User: What surface does this minibinder cover on its target, a CARDB domain-containing protein from Halobacteria?

Target: MAGTGTPTDERCNVSFEEVTSSSVIEITQVVENNGALEVSYEANQTVNTVELTVGSQAMNTNQPVPKGTHVISIPTDQLENGSVTLRANNPENQTLAEYRINTTNCTEKG

Starting binder: MRTLEVMYINDNGIYPSHKLLVDDDADYDELFKDWDGKPAYAIDEDGKPYLVWYEDGKFKYKEL

Co-folded model of the target and the binder:
């Protein structure tokens, strides 16, 4: 698969990959928009805890996240070297689903 | 379809905002039925802030 971009592309690039698959939660899109990383996911059922890890900071919801479509916005100036993880956890703190979100050139002013 | 921005409170403070996409006729009592009574902050599409919680089978809110 040959790359189609140029070596001088300085735009924020994002991708995501599934570390642990599950039907509980699914990332549907990750984009940079207007200085923020927008992570769209579908919760196919209520999820007890959604954990977002940005660099060394882990942040957990304090209530179950309802079934439905959600968008999380993370300011790009808060991104560390491209390491963002989204996890869905059960009440026993076991990870049901995990996605790694990779970013390139997203910490620069857009 | 509307958005409701919910700010969950985590162990280290407030979790970054989640915008939930909600049908115009959504049943909030059903959507949030698994909440345990702890409050959260929410912002509606007009930017109005609310304290929100679930109690006795009902989604409740108070404009701030």
């Amino acid at each position: 698969m040959a790359g189609t971009g140029t070596p001088t592309d300085e735009r924020c690039n994002v991708s995501f990959e599934e570390v642990t698959s599950s039907s509980v939660i699914e990332i549907t899109q990750v984009v940079e928009n207007n200085g923020a990383l927008e992570v769209s996911y579908e919760a196919n059922q209520t999820v007890n805890t959604v954990e977002l890890t940005v660099g060394s900071q882990a942040m957990n919801t304090n209530q179950p996240v309802p079934k439905g479509t959600h968008v999380i916005s993370i300011p790009t100036d808060q991104l560390e070297n491209g390491s963002v993880t989204l996890r869905a956890n059960n009440p026993e703190n076991q990870t049901l689903a995990e996605y790694r979100i990779n970013t390139t050139n997203c910490t620069e002013k857009g | 379809m509307r958005t409701l921005e919910v700010m969950y409170i985590n162990d280290n403070g407030i979790y970054p905002s989640h915008k939930l996409l909600v049908d115009d006729d959504a049943d909030y009592d059903e959507l949030f039925k698994d909440w345990d009574g702890k409050p959260a902050y929410a912002i509606d599409e007009d930017g109005k802030p609310y304290l929100v919680w679930y109690e006795d089978g009902k989604f409740k809110y108070k404009e701030l």

Advisor: It pairs one strand with the target strand carrying Thr69 and Val71, and spreads over the neighbouring target stretch from Met59 to Pro66, much of it loop. Every structure and every effect on binding described here is computed, not measured.

User: Each mutant is built on the incumbent, the best design so far. What do Y15H and W35R do to the starting binder?

Advisor: Computed binding goes down sharply, and no reliable pose emerges. Binder Tyr15 only grazes the target, whereas Trp35 rests against target Gln63 and hydrogen-bonds to the Pro64 backbone. Replacing that broad ring with a flexible, charged chain is the likelier cause, though the mutations are not separated.

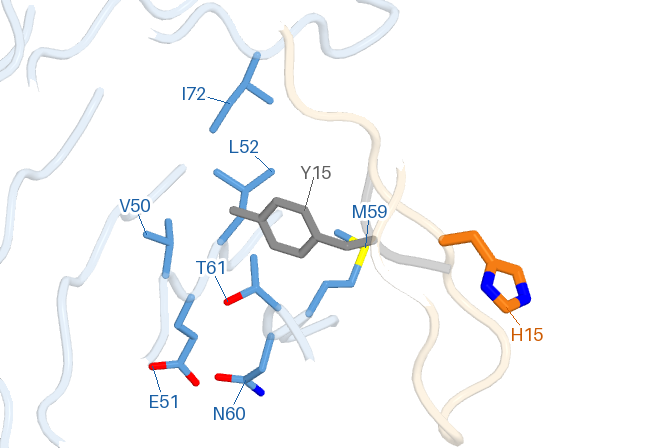
Y15H near target Met59, Asn60 and Thr61, with the old side chain gray, the new one orange and target residues blue. Here and below, any dashes link polar atoms that lie close in one sampled model; the discussion ignores those that don't recur across predictions.

User: What about Y15I with L31E?

Advisor: The pair is expected to reduce affinity greatly, leaving the binder's placement uncertain. Binder Tyr15 has little contact to lose, and Leu31, in the helix, just brushes target Pro66 and Lys67. These contacts do not explain so large a drop.

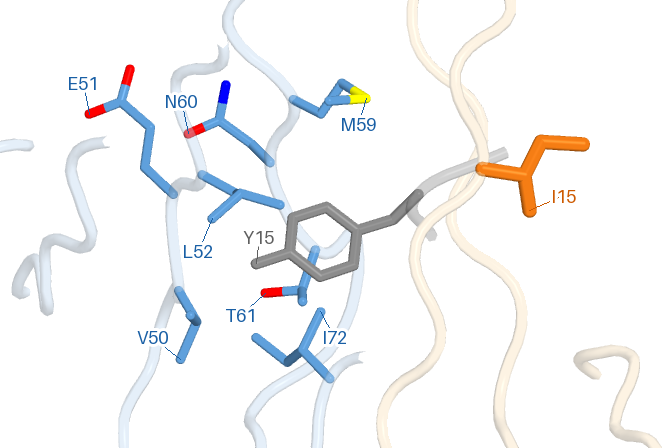
Y15I beside target Met59, Asn60 and Thr61.

User: And I9F with D34N?

Advisor: Computed binding is about level, so the incumbent stays. Binder Phe9 lies against target Leu52 and Met59 through Thr61, while binder Tyr8 takes over the backbone bond to target Asn62. However, binder Asn34 lacks the aspartate's hydrogen bond to target Thr46, and binder Asn12 loses its bond to target Ala58. Gains and losses may cancel.

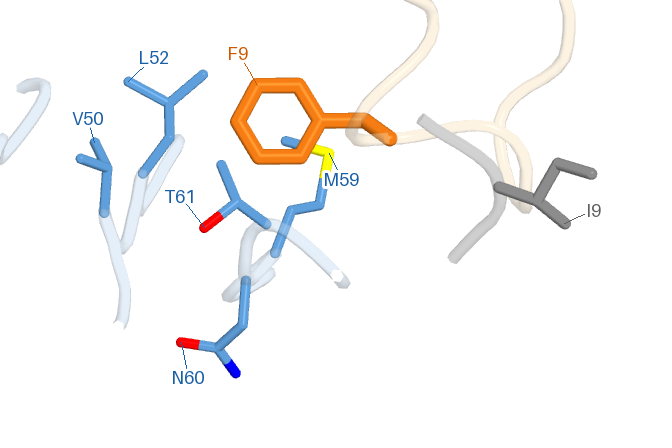
I9F with target Leu52, Met59, Asn60 and Thr61.

User: How do Y8F and H18A fare?

Advisor: Computed binding falls steeply, with no dependable pose. In the incumbent, binder Tyr8 contacts target Thr61, Gln63 and Val65, while binder His18 hydrogen-bonds to target Tyr41 and leans on Ile72. The mutant lacks both a hydroxyl and an imidazole ring, and either could matter.

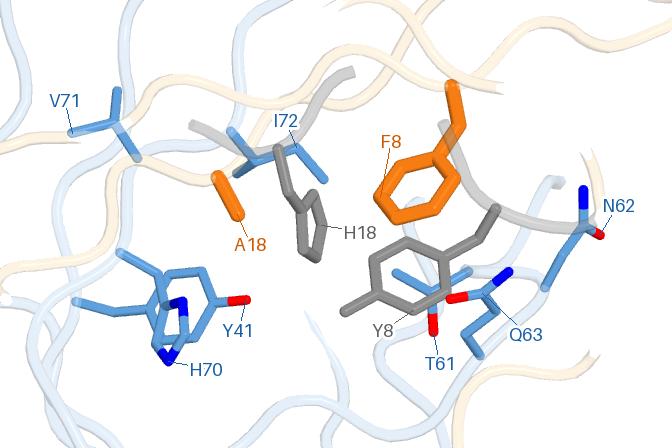
H18A and Y8F among target Tyr41, Thr61, Gln63 and Ile72.

User: What if H18A comes with W35S?

Advisor: This is expected to reduce affinity severely, and the complex cannot be modelled with confidence. Two small side chains replace the rings that meet target Tyr41 and Gln63, probably weakening both the strand and loop regions of the interface.

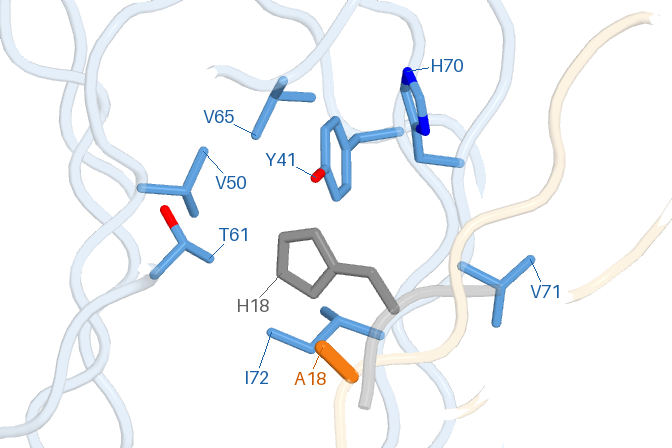
H18A facing target Tyr41, His70 and Ile72.

User: What happens with I9Y and D36N?

Advisor: Computed binding goes up, and this mutant becomes the incumbent. Where binder Ile9 offers only a backbone bond, Tyr9 lays its ring along target Met59, Asn60 and Thr61, and binder Tyr8 gains backbone pairing with target Asn62. Binder Asn36 keeps the aspartate's hydrogen bond to target Gln63 and adds one through its backbone. Either mutation, or both, could be responsible.

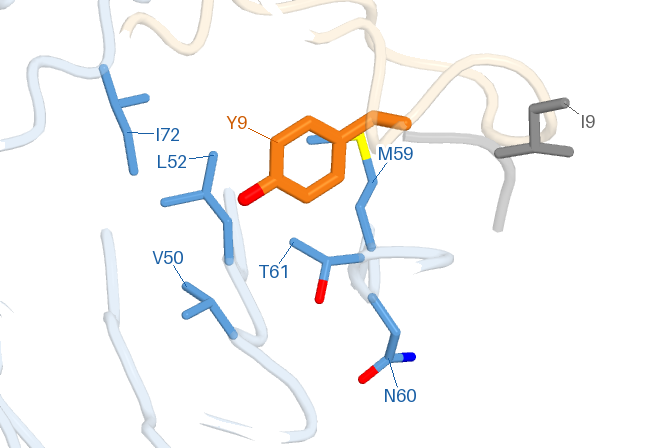
I9Y alongside target Met59, Asn60 and Thr61.

User: What does N36K do?

Advisor: It is expected to reduce affinity. Binder Asn36 hydrogen-bonds to target Gln63, but Lys36 makes no lasting contact. A compact amide seems to fit this loop better than a long, mobile cation.

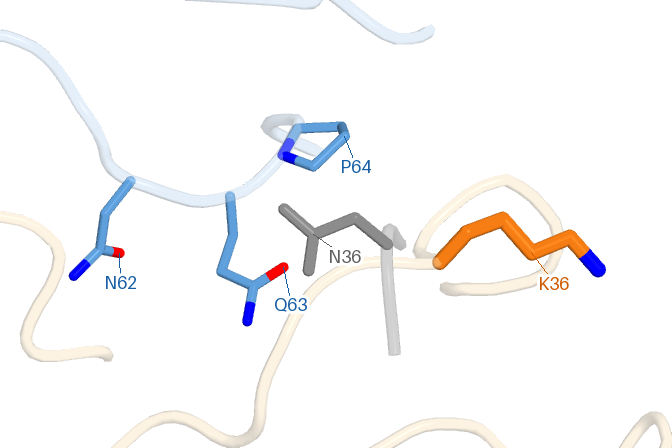
N36K near target Asn62, Gln63 and Pro64.

User: And Y9N together with P16V?

Advisor: Computed binding goes far down, without a trustworthy pose. Binder Tyr9 and Pro16 both cover target Met59, and the proline also reaches target Leu52. Asparagine offers that hydrophobic patch less surface, and valine may loosen a loop that proline holds in shape.

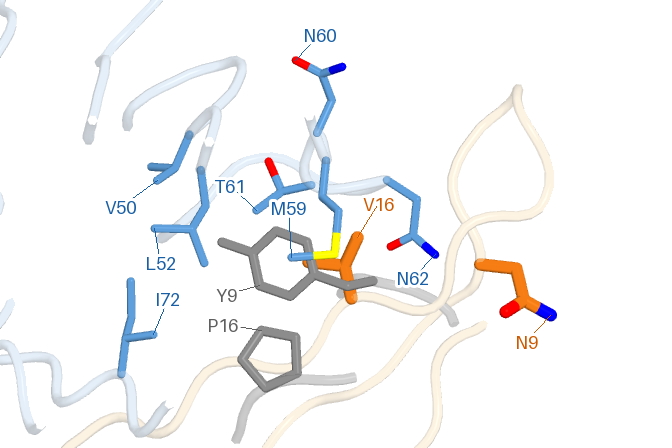
Y9N and P16V by target Leu52, Met59 and Thr61.

User: How about L31P and F32I?

Advisor: They are expected to reduce affinity substantially, and no convincing complex results. Both binder residues sit in the helix, against target Pro66. Proline may disrupt that helix, while isoleucine removes an aromatic face well suited to a proline ring.

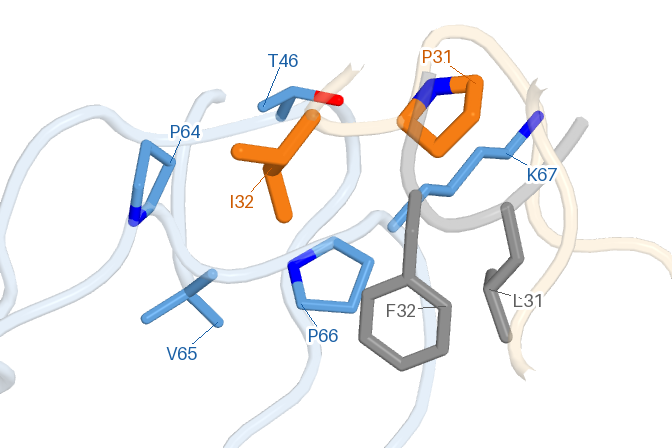
F32I and L31P around target Pro64, Pro66 and Lys67.

User: What does H18L do alone?

Advisor: Computed binding drops heavily, and the pose becomes uncertain. Binder His18, on the pairing strand, nestles among target Tyr41, His70 and Ile72 and hydrogen-bonds to the tyrosine. Leucine is neither flat nor polar, which suggests that hydrophobic bulk is not enough here.

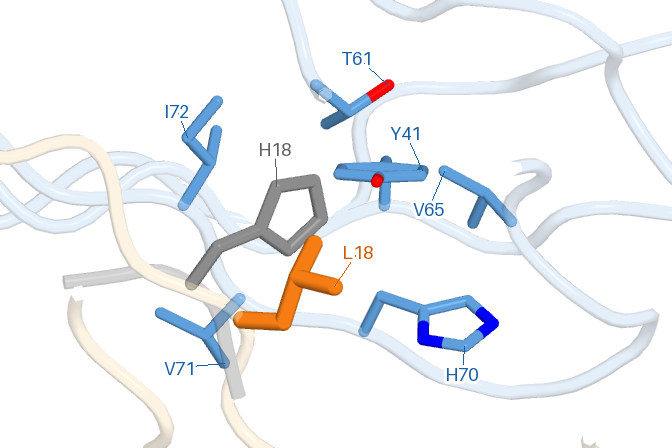
H18L opposite target Tyr41, His70 and Ile72.

User: What about K19V with N36H?

Advisor: Predicted affinity is essentially unchanged, and the incumbent stands. Binder position 19 bonds to target Val71 backbone to backbone, which valine does as lysine does. Binder His36 gives up the side-chain bond to target Gln63, but keeps the backbone one and touches target Pro64, perhaps compensating.

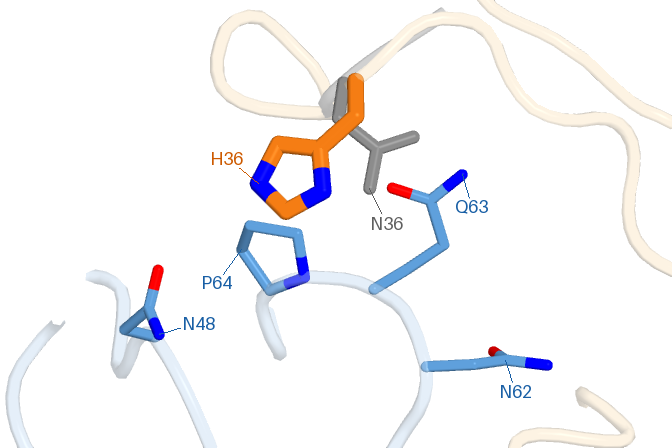
N36H with target Asn48, Asn62, Gln63 and Pro64.

User: And I14K with N36H?

Advisor: Computed binding holds roughly steady, so neither mutation is kept. Binder Lys14 loses the isoleucine's contacts with target Val54, Gln57 and Met59. Binder His36 retains hydrogen bonding to target Gln63 and adds contact with Pro64, while binder Tyr15 reaches target Pro75, possibly offsetting the loss.

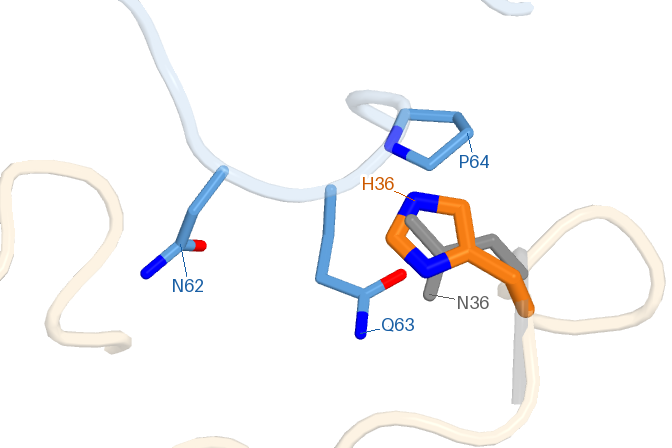
N36H beside target Asn62, Gln63 and Pro64.

User: What comes of Y8M and N36I?

Advisor: Computed binding goes down a long way. Binder Met8 shifts toward target Met59 and Asn60, abandoning the tyrosine's contacts with Gln63 and Val65 and its backbone bonds to Asn62. Binder Ile36 has no stable partner, and binder Lys38 also lets go of target Gln63. A weaker hold on this target loop plausibly explains the decline.

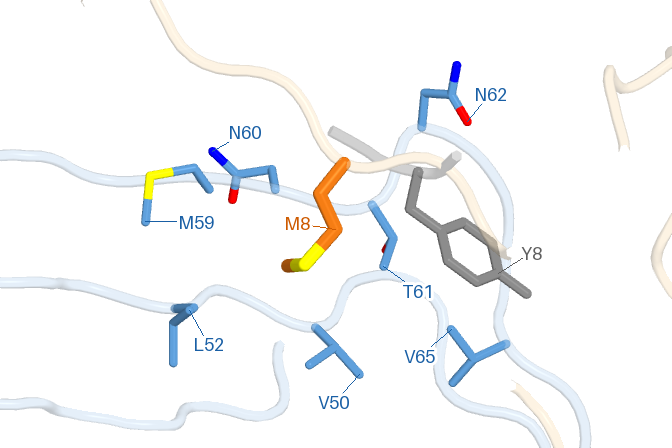
Y8M among target Met59, Asn60, Thr61 and Asn62.

User: How do Y8W and L21D fare?

Advisor: They are expected to reduce affinity sharply, with no credible pose. Tryptophan may be too bulky where binder Tyr8 meets the target loop. Binder Leu21 pairs with and rests on target Thr69, and aspartate is charged and a poor strand former. Either mutation could be to blame.

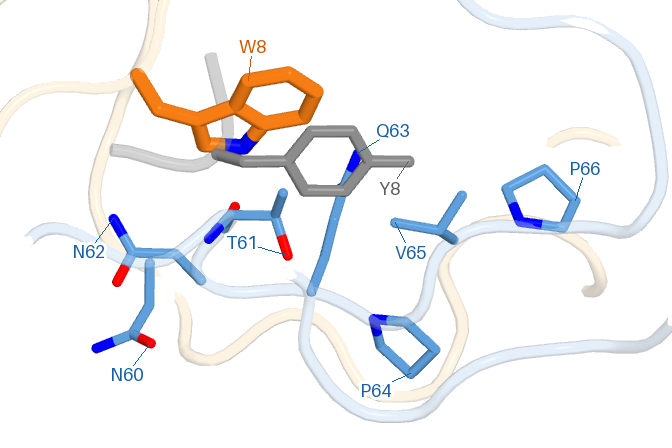
Y8W near target Thr61, Asn62, Gln63 and Val65.

User: What does A40N do?

Advisor: It is expected to enhance affinity and is carried forward. Binder Ala40, on the third strand, scarcely reaches target Gln63, whereas Asn40 hydrogen-bonds to both target Asn62 and Gln63. An amide can donate and accept, which probably suits these two target amides. Binder His18 and Asp34 also gain contact with target Val50 and Pro64, respectively.

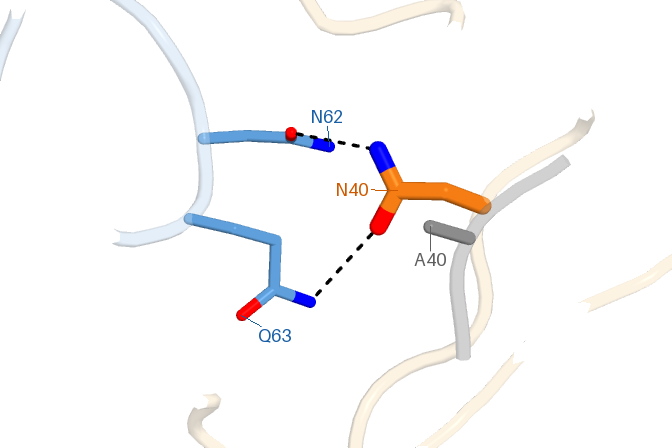
A40N next to target Asn62 and Gln63.

User: And I14F with K62I?

Advisor: Computed binding goes up, giving a new incumbent. Binder Ile14 now only skims target Gln57 and Met59, while the larger Phe14 settles against target Val54 and Gln78. Binder position 62 has no persistent target contact before or after, so the ring is the likelier contributor, although no mutant isolates it.

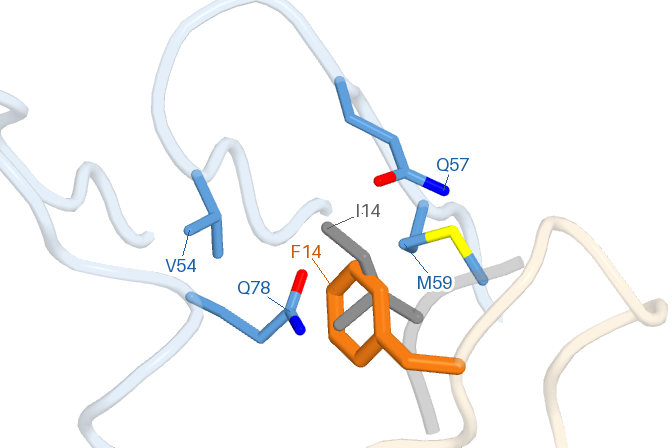
I14F with target Val54, Gln57, Met59 and Gln78.

User: Which design is best overall?

Advisor: The one carrying I9Y, I14F, D36N, A40N and K62I. Its interface is confidently modelled, and its predicted binding is far better than the starting binder's.

Final binder: MRTLEVMYYNDNGFYPSHKLLVDDDADYDELFKDWNGKPNYAIDEDGKPYLVWYEDGKFKYIEL

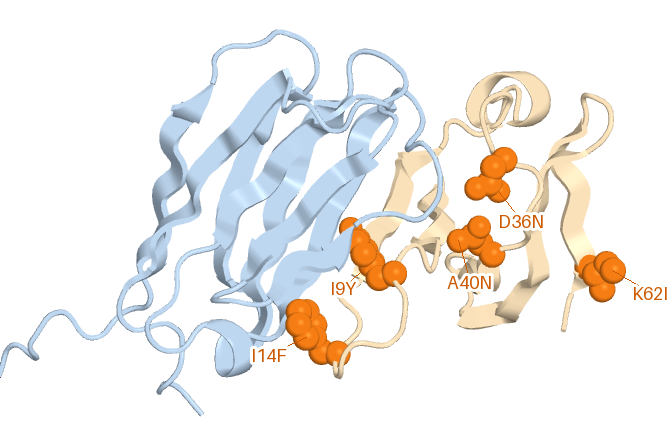
The whole final complex, with the target pale blue, the binder pale orange and side chains that differ from the start as orange spheres.

User: What does this target want from a binder?

Advisor: The predictions favor hydrogen-bonding partners for target Asn62 and Gln63, especially asparagine at binder positions 36 and 40, with histidine apparently tolerated at 36. They also favor rings over the target's hydrophobic patch of Leu52, Val54 and Met59, supplied by binder Tyr9, Phe14 and Pro16. Binder Tyr8, Leu31, Phe32 and Trp35 cover the target loop from Thr61 to Pro66, though the evidence for all these packing residues comes from paired mutations.

Binder positions 17, 19 and 21 pair by backbone with target Ser73, Val71 and Thr69, so strand-friendly residues seem appropriate, with binder His18 presenting a polar ring to target Tyr41. The predictions argue against leucine at binder position 18 and lysine at 36 and, less directly, against replacing the binder's Tyr8 or Trp35, putting proline in its helix, or placing aspartate in its pairing strand.